A tryptophan set in a strand, with hydrophobic side chains and glutamate-rich loops around it, marked the binding site on this target, a DUF6881 domain-containing protein from Actinomycetes (the sequence may be one domain of it). The binder was a 120-residue nanobody. All structures and binding outcomes here were computed, and none was measured.

Target sequence: MEYIRVDWIHELEDEPVTYLSEIGEGRYEIRKVQIFRDGRTEWADAEHETATVGLSEIPFLSLEEIDSQSEFVSSLISAEDFEQAWIRARES

Starting nanobody: EVQLVESGGGLVQPGGSLRLSCAASGFTFSDYGMAWFRQAPGKEREFVAESSRGRSTRYGASVVGRFTMSRDDSKNTVYLQMNSLRAEDTAVYYCAARDTKHPPFNPAYWGQGTLVTVSS

This is the structural model for those sequences.
Amino acid sequence: MEYIRVDWIHELEDEPVTYLSEIGEGRYEIRKVQIFRDGRTEWADAEHETATVGLSEIPFLSLEEIDSQSEFVSSLISAEDFEQAWIRARES
Amino acid sequence: EVQLVESGGGLVQPGGSLRLSCAASGFTFSDYGMAWFRQAPGKEREFVAESSRGRSTRYGASVVGRFTMSRDDSKNTVYLQMNSLRAEDTAVYYCAARDTKHPPFNPAYWGQGTLVTVSS
Repeated sequence: MEYIRVDWIHELEDEPVTYLSEIGEGRYEIRKVQIFRDGRTEWADAEHETATVGLSEIPFLSLEEIDSQSEFVSSLISAEDFEQAWIRARES
Repeated sequence: EVQLVESGGGLVQPGGSLRLSCAASGFTFSDYGMAWFRQAPGKEREFVAESSRGRSTRYGASVVGRFTMSRDDSKNTVYLQMNSLRAEDTAVYYCAARDTKHPPFNPAYWGQGTLVTVSS
């Protein structure tokens, strides 16, 4: 399991600014939390998708591929940091 | 499979108006943020306008107050209304789309462009 944070640098008010992803076999995303500028969160897993949030349908990009784009900044996070964010997103 | 087709370009005099359209197919339109870019001969591609999935809009400094972007999810189409056109607005205008619901950091799709010429 790999846990990835991607920050999206933009000026829009209604798109997420941070993505937290749990990456499993074949680099497929298995859980996601997305965080908006006002602190609101949305989440997705294999059984939960909404009009605004869903899991990647292709293998997750490498950190290098994400970072090659000037509007994105990626980093690794711990399983514990992801799980805390996951629990908070599910409670909201 | 994914296609973005721009239309509405042409020759117009300074001070005139033009409306560009971009018809999209091959993806779920409501999952995508949409944008307009332009490229004049010999220049770098320049951001013009964008519309988020939630319809927030943002404009480049050179066009704010003169251009208006809109989107119609029922027709899978975005529009760029260009008013008070100037010679420096002459460029090929490109529509771009990026999935911001799933992995928003995947590369954007681009159309082929439509030429706008502003000349007296």

Numbering runs sequentially along each chain and follows no antibody scheme. At the start, the binder's CDR2 lay against the target loop from Glu11 to Glu15. CDR3 covered the target's tryptophan, Trp8, its loop from Glu49 to Ile58, and its hydrophobic patch of Val6, Phe60, Ile66 and Phe72. Each variant was made by editing the incumbent, the best binder so far.

The Arg58→Tyr, His102→Arg variant looked, in prediction, like a better binder than the starting design. In CDR2, Tyr58 kept the old arginine's contact with target Glu11 and added Leu12. In CDR3, His102 had rested against target Gly54 and Glu57, whereas Arg102 formed salt bridges with Glu49 and Glu57 and hydrogen-bonded to the Leu55 backbone. A long cation plausibly suited this acidic loop, though neither edit was tested alone. Both were carried forward.

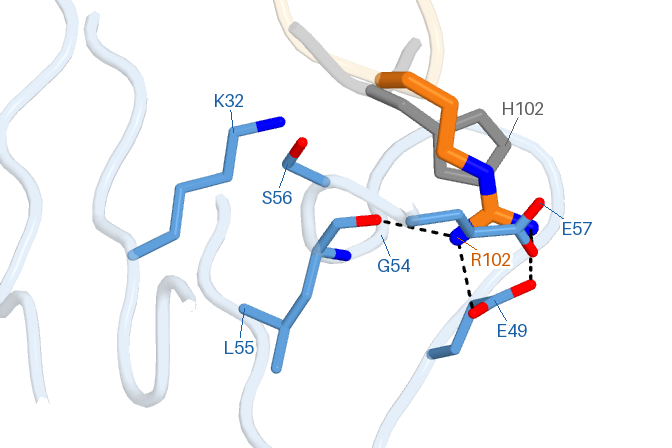
His102→Arg, with the old side chain gray, the new one orange, and target residues including Glu49, Leu55 and Glu57 blue. In every panel, a dashed line is a polar contact in that particular model; the text follows the consensus of the predictions, so the two can differ.

For Arg53→Glu with Arg98→Lys, the computed outcome against the incumbent was strongly negative for binding. Arg53 had paired with target Glu15 and bonded to the Thr52 backbone, while Arg98 had paired with target Glu71. The variant could not be placed reliably, so repulsion between the new glutamate and target Glu15 was only a possible explanation.

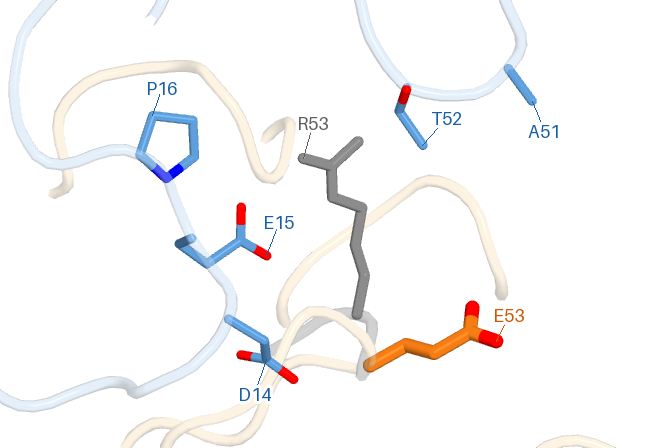
Arg53→Glu, laid onto the earlier pose near target Asp14, Glu15 and Thr52.

The Tyr58→Ala, Phe105→Leu variant showed reduced predicted binding. Ala58 still touched target Glu11 and Leu12. Leu105 stayed on target Val6, Ile66 and Phe72 but lost the phenylalanine's contact with Phe60 and its backbone hydrogen bond to Gln69. Binder Pro104 also left target Trp8. Leucine may have covered the hydrophobic patch less fully than an aromatic ring.

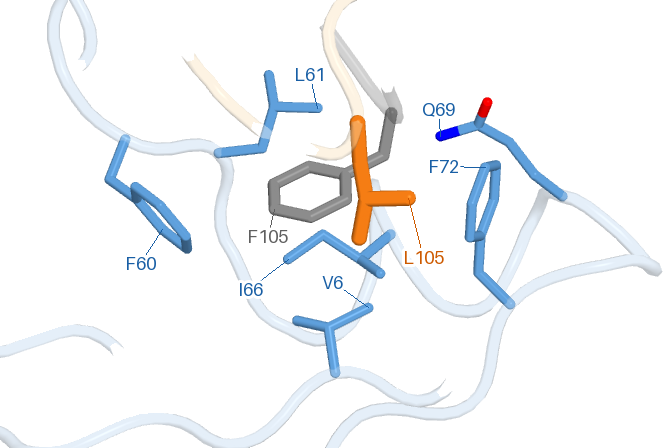
Phe105→Leu among target Val6, Phe60, Ile66 and Phe72.

Once Tyr58→Phe, Thr100→Ala and Phe105→Ser were introduced, the modelled interaction weakened sharply. Phe58 made no lasting contact, and Ala100 gave up the threonine's packing on target Trp8 and hydrogen bond to Glu15. Ser105 left the hydrophobic patch and only grazed target Leu61. A small polar group in place of that ring was a likely cause, although the edits were not separated.

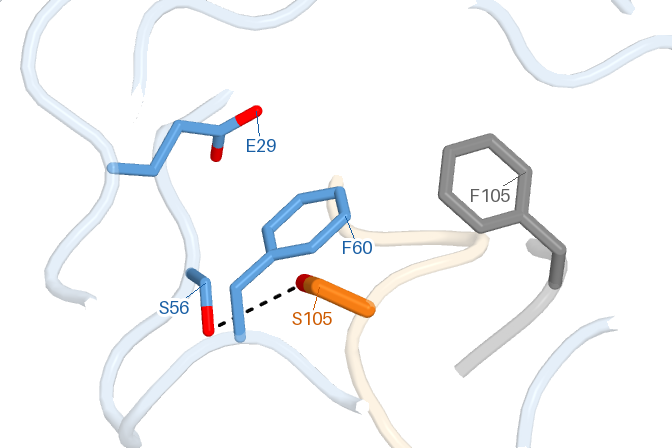
Phe105→Ser near target Glu29, Ser56 and Phe60, with the old binder laid onto the new pose.

One would expect the Arg102→Tyr, Phe105→His variant to bind far more weakly than the incumbent. No dependable pose emerged, so its contacts were unknown. The edits removed the charge that had paired with target Glu49 and Glu57 and made the ring facing the hydrophobic patch more polar. Either could have been costly.

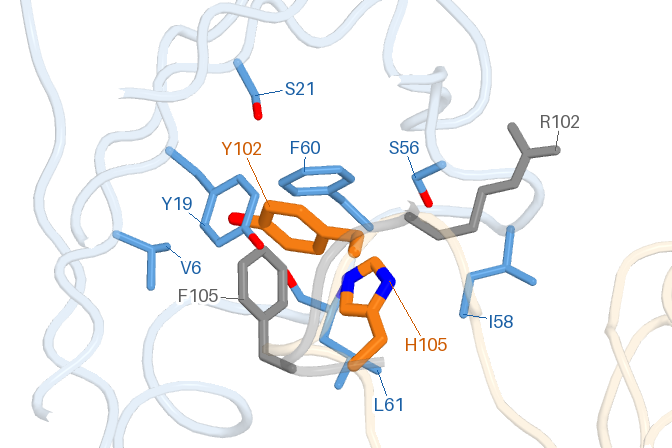
Phe105→His and Arg102→Tyr, with target Val6, Tyr19, Ile58 and Phe60.

The next edits were Gly54→Asp, Thr100→Asn and Arg102→Asn, and the predicted hold on the target was much looser. Asp54 put a negative charge beside target Asp14, which glycine had only brushed. Asn100 moved from target Trp8 and Glu15 to Ala51, Thr52 and Val53, and Asn102 traded the arginine's salt bridges for a hydrogen bond to target Ser56. The binder shifted, perhaps because its charges now matched the acidic surface less well.

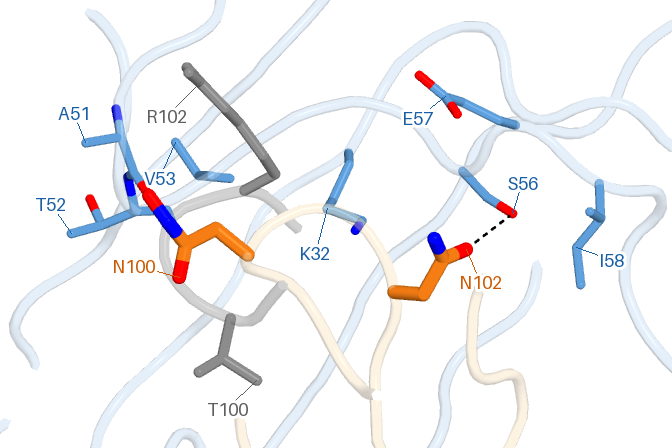
Thr100→Asn and Arg102→Asn near target Thr52, Ser56 and Glu57, with the old binder laid onto the new pose.

The Ser56→Lys, Tyr58→Arg variant looked like a far worse binder than the incumbent when modelled. Binder Ser56 had hydrogen-bonded to the backbone of target Glu13, whereas lysine merely lay against Asp14. Arg58 kept target Leu12 but lost Glu11, and binder Ser52 lost target Leu12 and Asp14. Acidic as this loop was, neither new cation found a salt bridge.

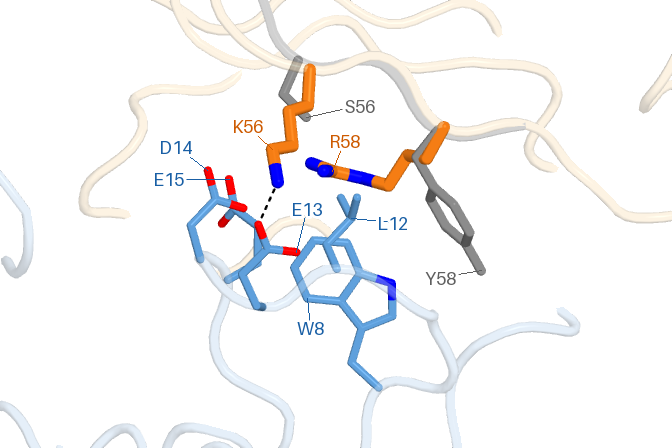
Tyr58→Arg and Ser56→Lys near target Leu12, Glu13 and Asp14, with the old binder laid onto the new pose.

Computed against the incumbent, Lys101→Tyr with Phe105→Gln came out strongly negative for binding. Lys101 had lain along target Ala51, Thr52 and Val53, forming a salt bridge with Glu49 and a hydrogen bond to the Thr50 backbone. The variant's placement was too uncertain to read, but tyrosine could not supply that charge, and glutamine was presumably a poor match for the hydrophobic patch.

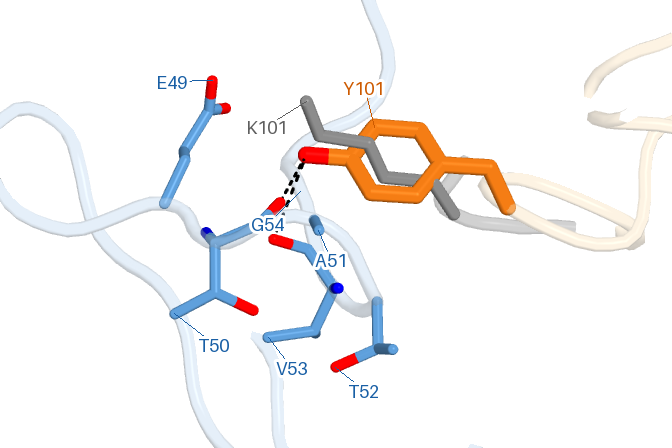
Lys101→Tyr beside the target loop from Glu49 to Gly54.

The Gly54→Asn, Arg98→Lys, Pro103→Arg variant showed reduced binding in the prediction. Asn54 found no stable partner, and Lys98 exchanged the salt bridge with target Glu71 for a hydrogen bond to Gln69. Arg103 kept proline's contact with target Ser56 and also bonded to the Leu55 backbone. However, the binder moved, and its Glu50 and Ser52 came off target Leu12, which may have outweighed the gains.

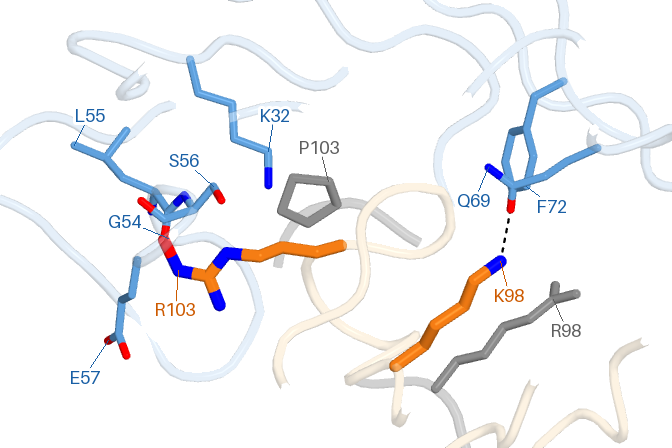
Pro103→Arg and Arg98→Lys, with target Leu55, Ser56 and Gln69.

Once Ser56→Arg was introduced alone, the predicted interaction weakened greatly. The arginine lay on target Leu12 and lost serine's bond to the Glu13 backbone. Binder Glu50 and Ser52 both lost Leu12, and Ser52 also lost its bond to target Asp14. Together with the earlier lysine, this suggested that a long cation here disrupted CDR2's close fit to the loop.

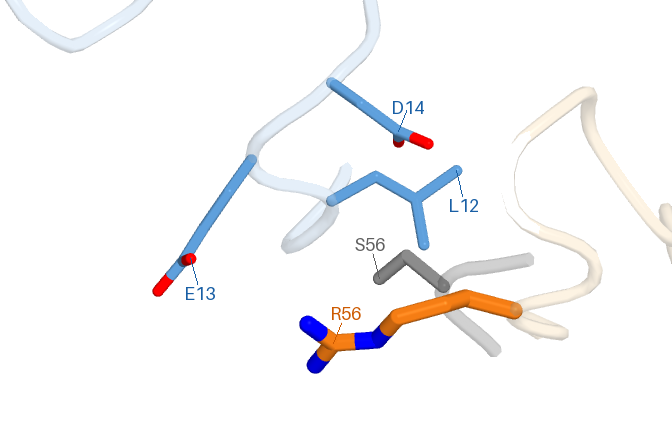
Ser56→Arg beside target Leu12, Glu13 and Asp14.

One would expect the Ser52→Asn variant to bind more weakly than the incumbent. Serine had nestled against target Leu12 and Glu15 while hydrogen-bonding to Asp14. Asparagine bonded to Glu15 instead, binder Ser56 lost the target's Glu13 backbone, and binder Tyr58 lost target Glu11. Even a modestly larger polar side chain seemed to unsettle its neighbours.

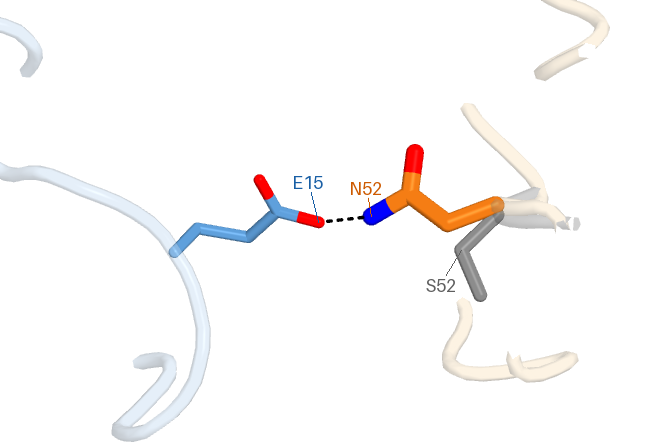
Ser52→Asn near target Glu15, with the old binder laid onto the new pose.

With Arg53→His, Arg102→Asn and Pro104→Met, the binder's modelled hold became much looser. His53 only skimmed target Glu15, and Asn102 bonded to target Lys32, so both arginines' salt bridges were gone. Met104 kept proline's contacts with target Tyr19 and Phe72, lost Trp8, and reached Val6 and Ile66 in a shifted pose. The added hydrophobic contact apparently did not make up for the losses.

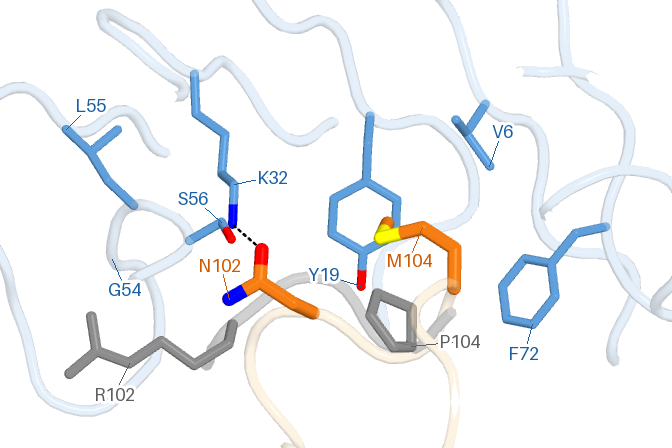
Pro104→Met and Arg102→Asn, with target Val6, Tyr19, Lys32 and Ser56.

The Ser52→Arg, Pro104→Gly variant looked like a far worse binder in prediction, and no trustworthy pose was found. Arginine may have been too large where serine had fitted against target Leu12, Asp14 and Glu15. Glycine removed the ring that had touched target Trp8, Tyr19 and Phe72, and probably made CDR3 more flexible.

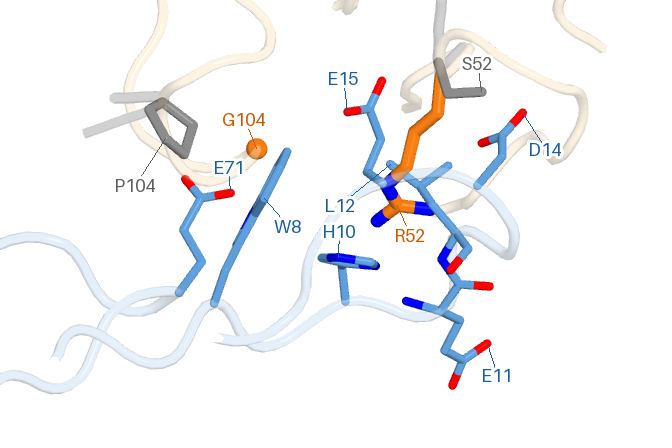
Ser52→Arg and Pro104→Gly, laid onto the earlier pose near target Trp8, Leu12 and Asp14.

For Tyr58→His with Arg102→Tyr, the computed outcome was strongly negative for binding. His58 retained target Glu11 and Leu12 and added His10, although binder Ser56 lost its bond to target Glu13. Tyr102 lay along target Gly54, Leu55 and Glu57 and hydrogen-bonded to Glu57, but could form no salt bridges. This hinted that position 102 needed charge as well as contact.

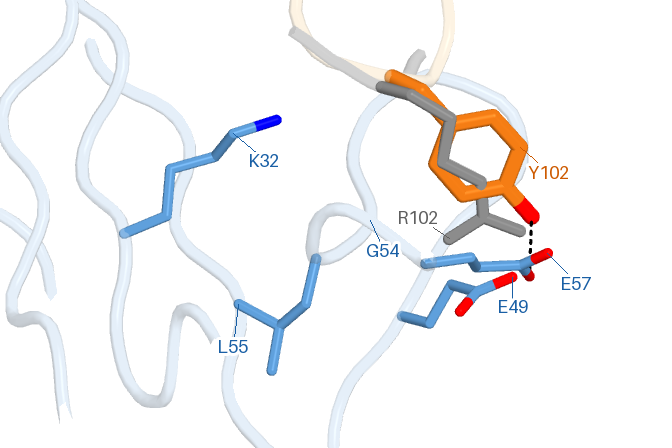
Arg102→Tyr among target Glu49, Gly54, Leu55 and Glu57.

The Pro103→Tyr variant showed improved predicted binding. Proline had touched only target Ser56. Tyrosine kept that contact, extended over Ile58, Phe60 and Leu61, and hydrogen-bonded to the Leu61 backbone. An aromatic ring with a polar tip seemed well suited to hydrophobic side chains beside an accessible backbone. Binder Asn106 lost target Ser56 and Ile58, but the variant became the incumbent.

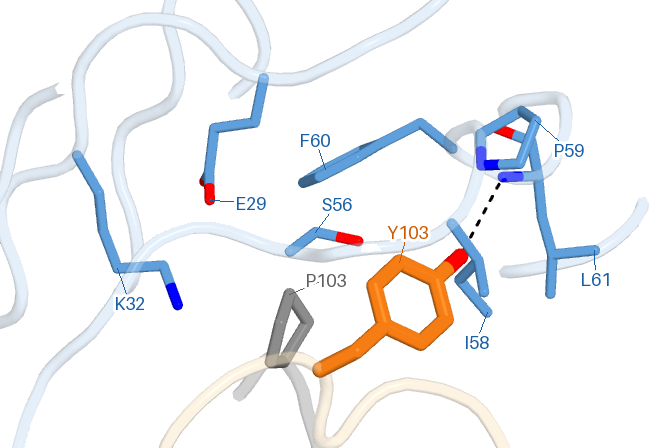
Pro103→Tyr with target Ser56, Ile58, Phe60 and Leu61.

Once Ser52→Asn and Gly54→Tyr were introduced, the computed interaction weakened sharply. Asn52 kept none of serine's contacts, and Tyr54 just brushed target Glu15, without glycine's backbone bond to Asp14. The pose shifted, and binder Glu50 left target Trp8 and Leu12. Asn52 had already been unfavorable alone, so the tyrosine's share was unclear.

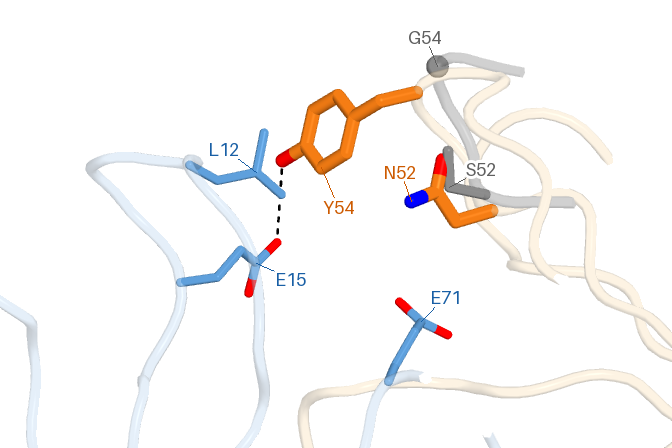
Ser52→Asn and Gly54→Tyr near target Leu12, Glu15 and Glu71, with the old binder laid onto the new pose.

One would expect the Glu50→His, Tyr58→Leu, Arg98→Asn variant to bind far more weakly than the incumbent. His50 kept target Trp8 but lost Leu12, and Leu58 touched target Trp8 and His10 while giving up Glu11 and Leu12. Asn98 lost both the arginine's packing on target Trp8 and its salt bridge with Glu71. Losses in both CDRs may have contributed.

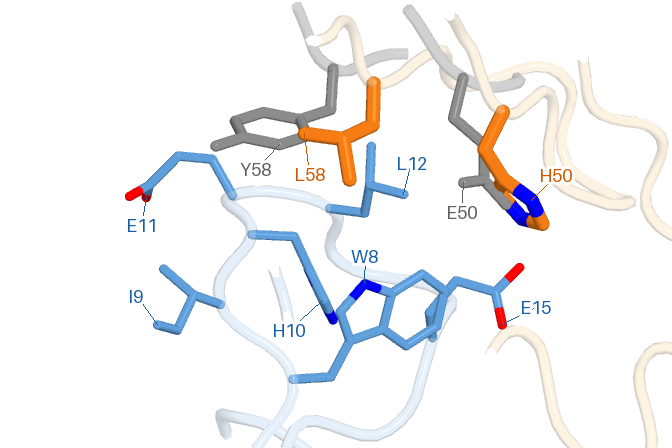
Tyr58→Leu and Glu50→His, with target Trp8, His10, Glu11 and Leu12.

The next edits were Gly54→Tyr, Thr100→Ala and Asn106→Gly, and the predicted hold on the target was tighter. Tyr54 leaned on target Asp14 in place of glycine's backbone bond. Ala100 lost target Trp8 and the hydrogen bond to Glu15, and position 106 remained marginal. Binder Arg53 gained a bond to the target's Thr52 backbone, and binder Ser56 switched from target Glu13 to Asp14. These mixed changes did not clearly explain the gain. All three edits were carried forward.

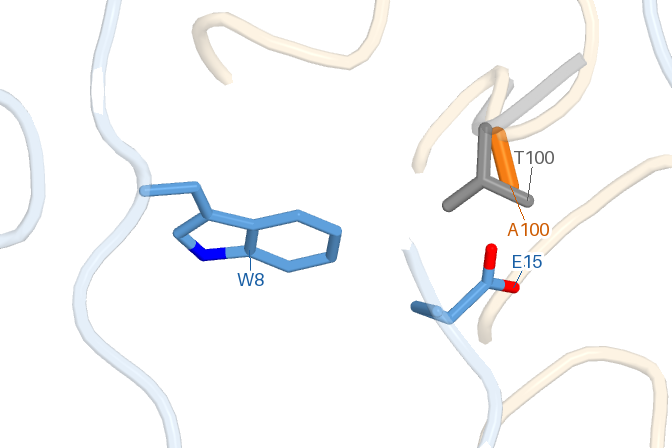
Thr100→Ala beside target Trp8 and Glu15.

The Arg53→Met, Ala100→His, Pro107→Leu variant looked, as modelled, like a far worse binder than the incumbent. Met53 still touched target Thr52 but lost the bond to its backbone and the salt bridge with Glu15. His100 restored contact with target Trp8 and a hydrogen bond to Glu15, while Leu107 lost proline's faint touch on target Gln69. Removing Arg53 was a plausible cause, since every variant without it fared badly.

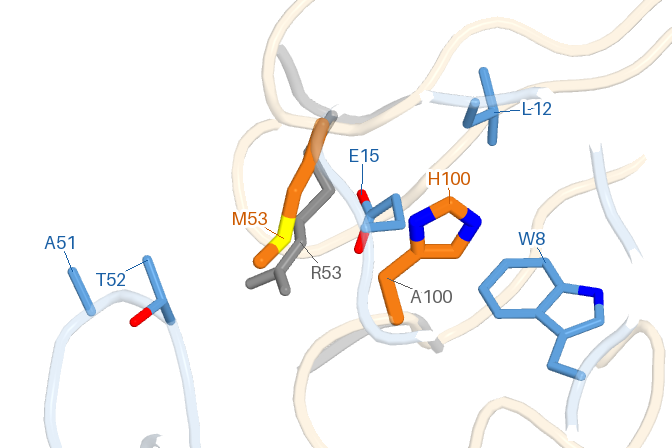
Arg53→Met and Ala100→His, with target Trp8, Glu15 and Thr52.

The best design overall carried Gly54→Tyr, Arg58→Tyr, Thr100→Ala, His102→Arg, Pro103→Tyr and Asn106→Gly. It was predicted to bind far better than the start, with a confidently modelled interface.

Final nanobody: EVQLVESGGGLVQPGGSLRLSCAASGFTFSDYGMAWFRQAPGKEREFVAESSRYRSTYYGASVVGRFTMSRDDSKNTVYLQMNSLRAEDTAVYYCAARDAKRYPFGPAYWGQGTLVTVSS

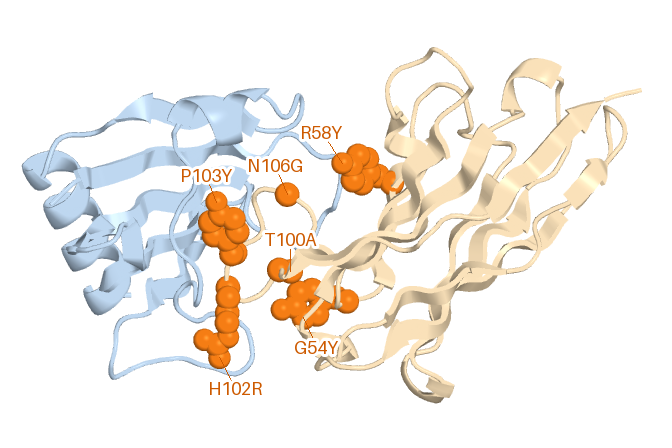
The final complex, with the target pale blue, the binder pale orange, and side chains that differ from the start as orange spheres.

The predictions favored a binder with positive charges at specific places: Arg53 for target Glu15, Arg98 for target Glu71, Lys101 for target Glu49, and Arg102 for target Glu49 and Glu57. They also favored aromatic rings in CDR3, with Tyr103 over target Ile58 and Phe60 and Phe105 on the hydrophobic patch, while binder Pro104 rested on target Tyr19 between them. Of these, only Tyr103 was supported by a single edit. Variants that replaced those cations, even Arg98 with lysine, or made position 105 smaller or more polar all fared worse.

Against the target loop from Glu11 to Glu15, the predictions favored small serines at binder positions 52 and 56 and, less certainly, tyrosine at 58. Tyrosine at 54, alanine at 100 and glycine at 106 were favored as a set. The choices to avoid were larger side chains at 52, long cations at 56, and probably acidic residues at 53 or 54, where they would face the target's own negative charges.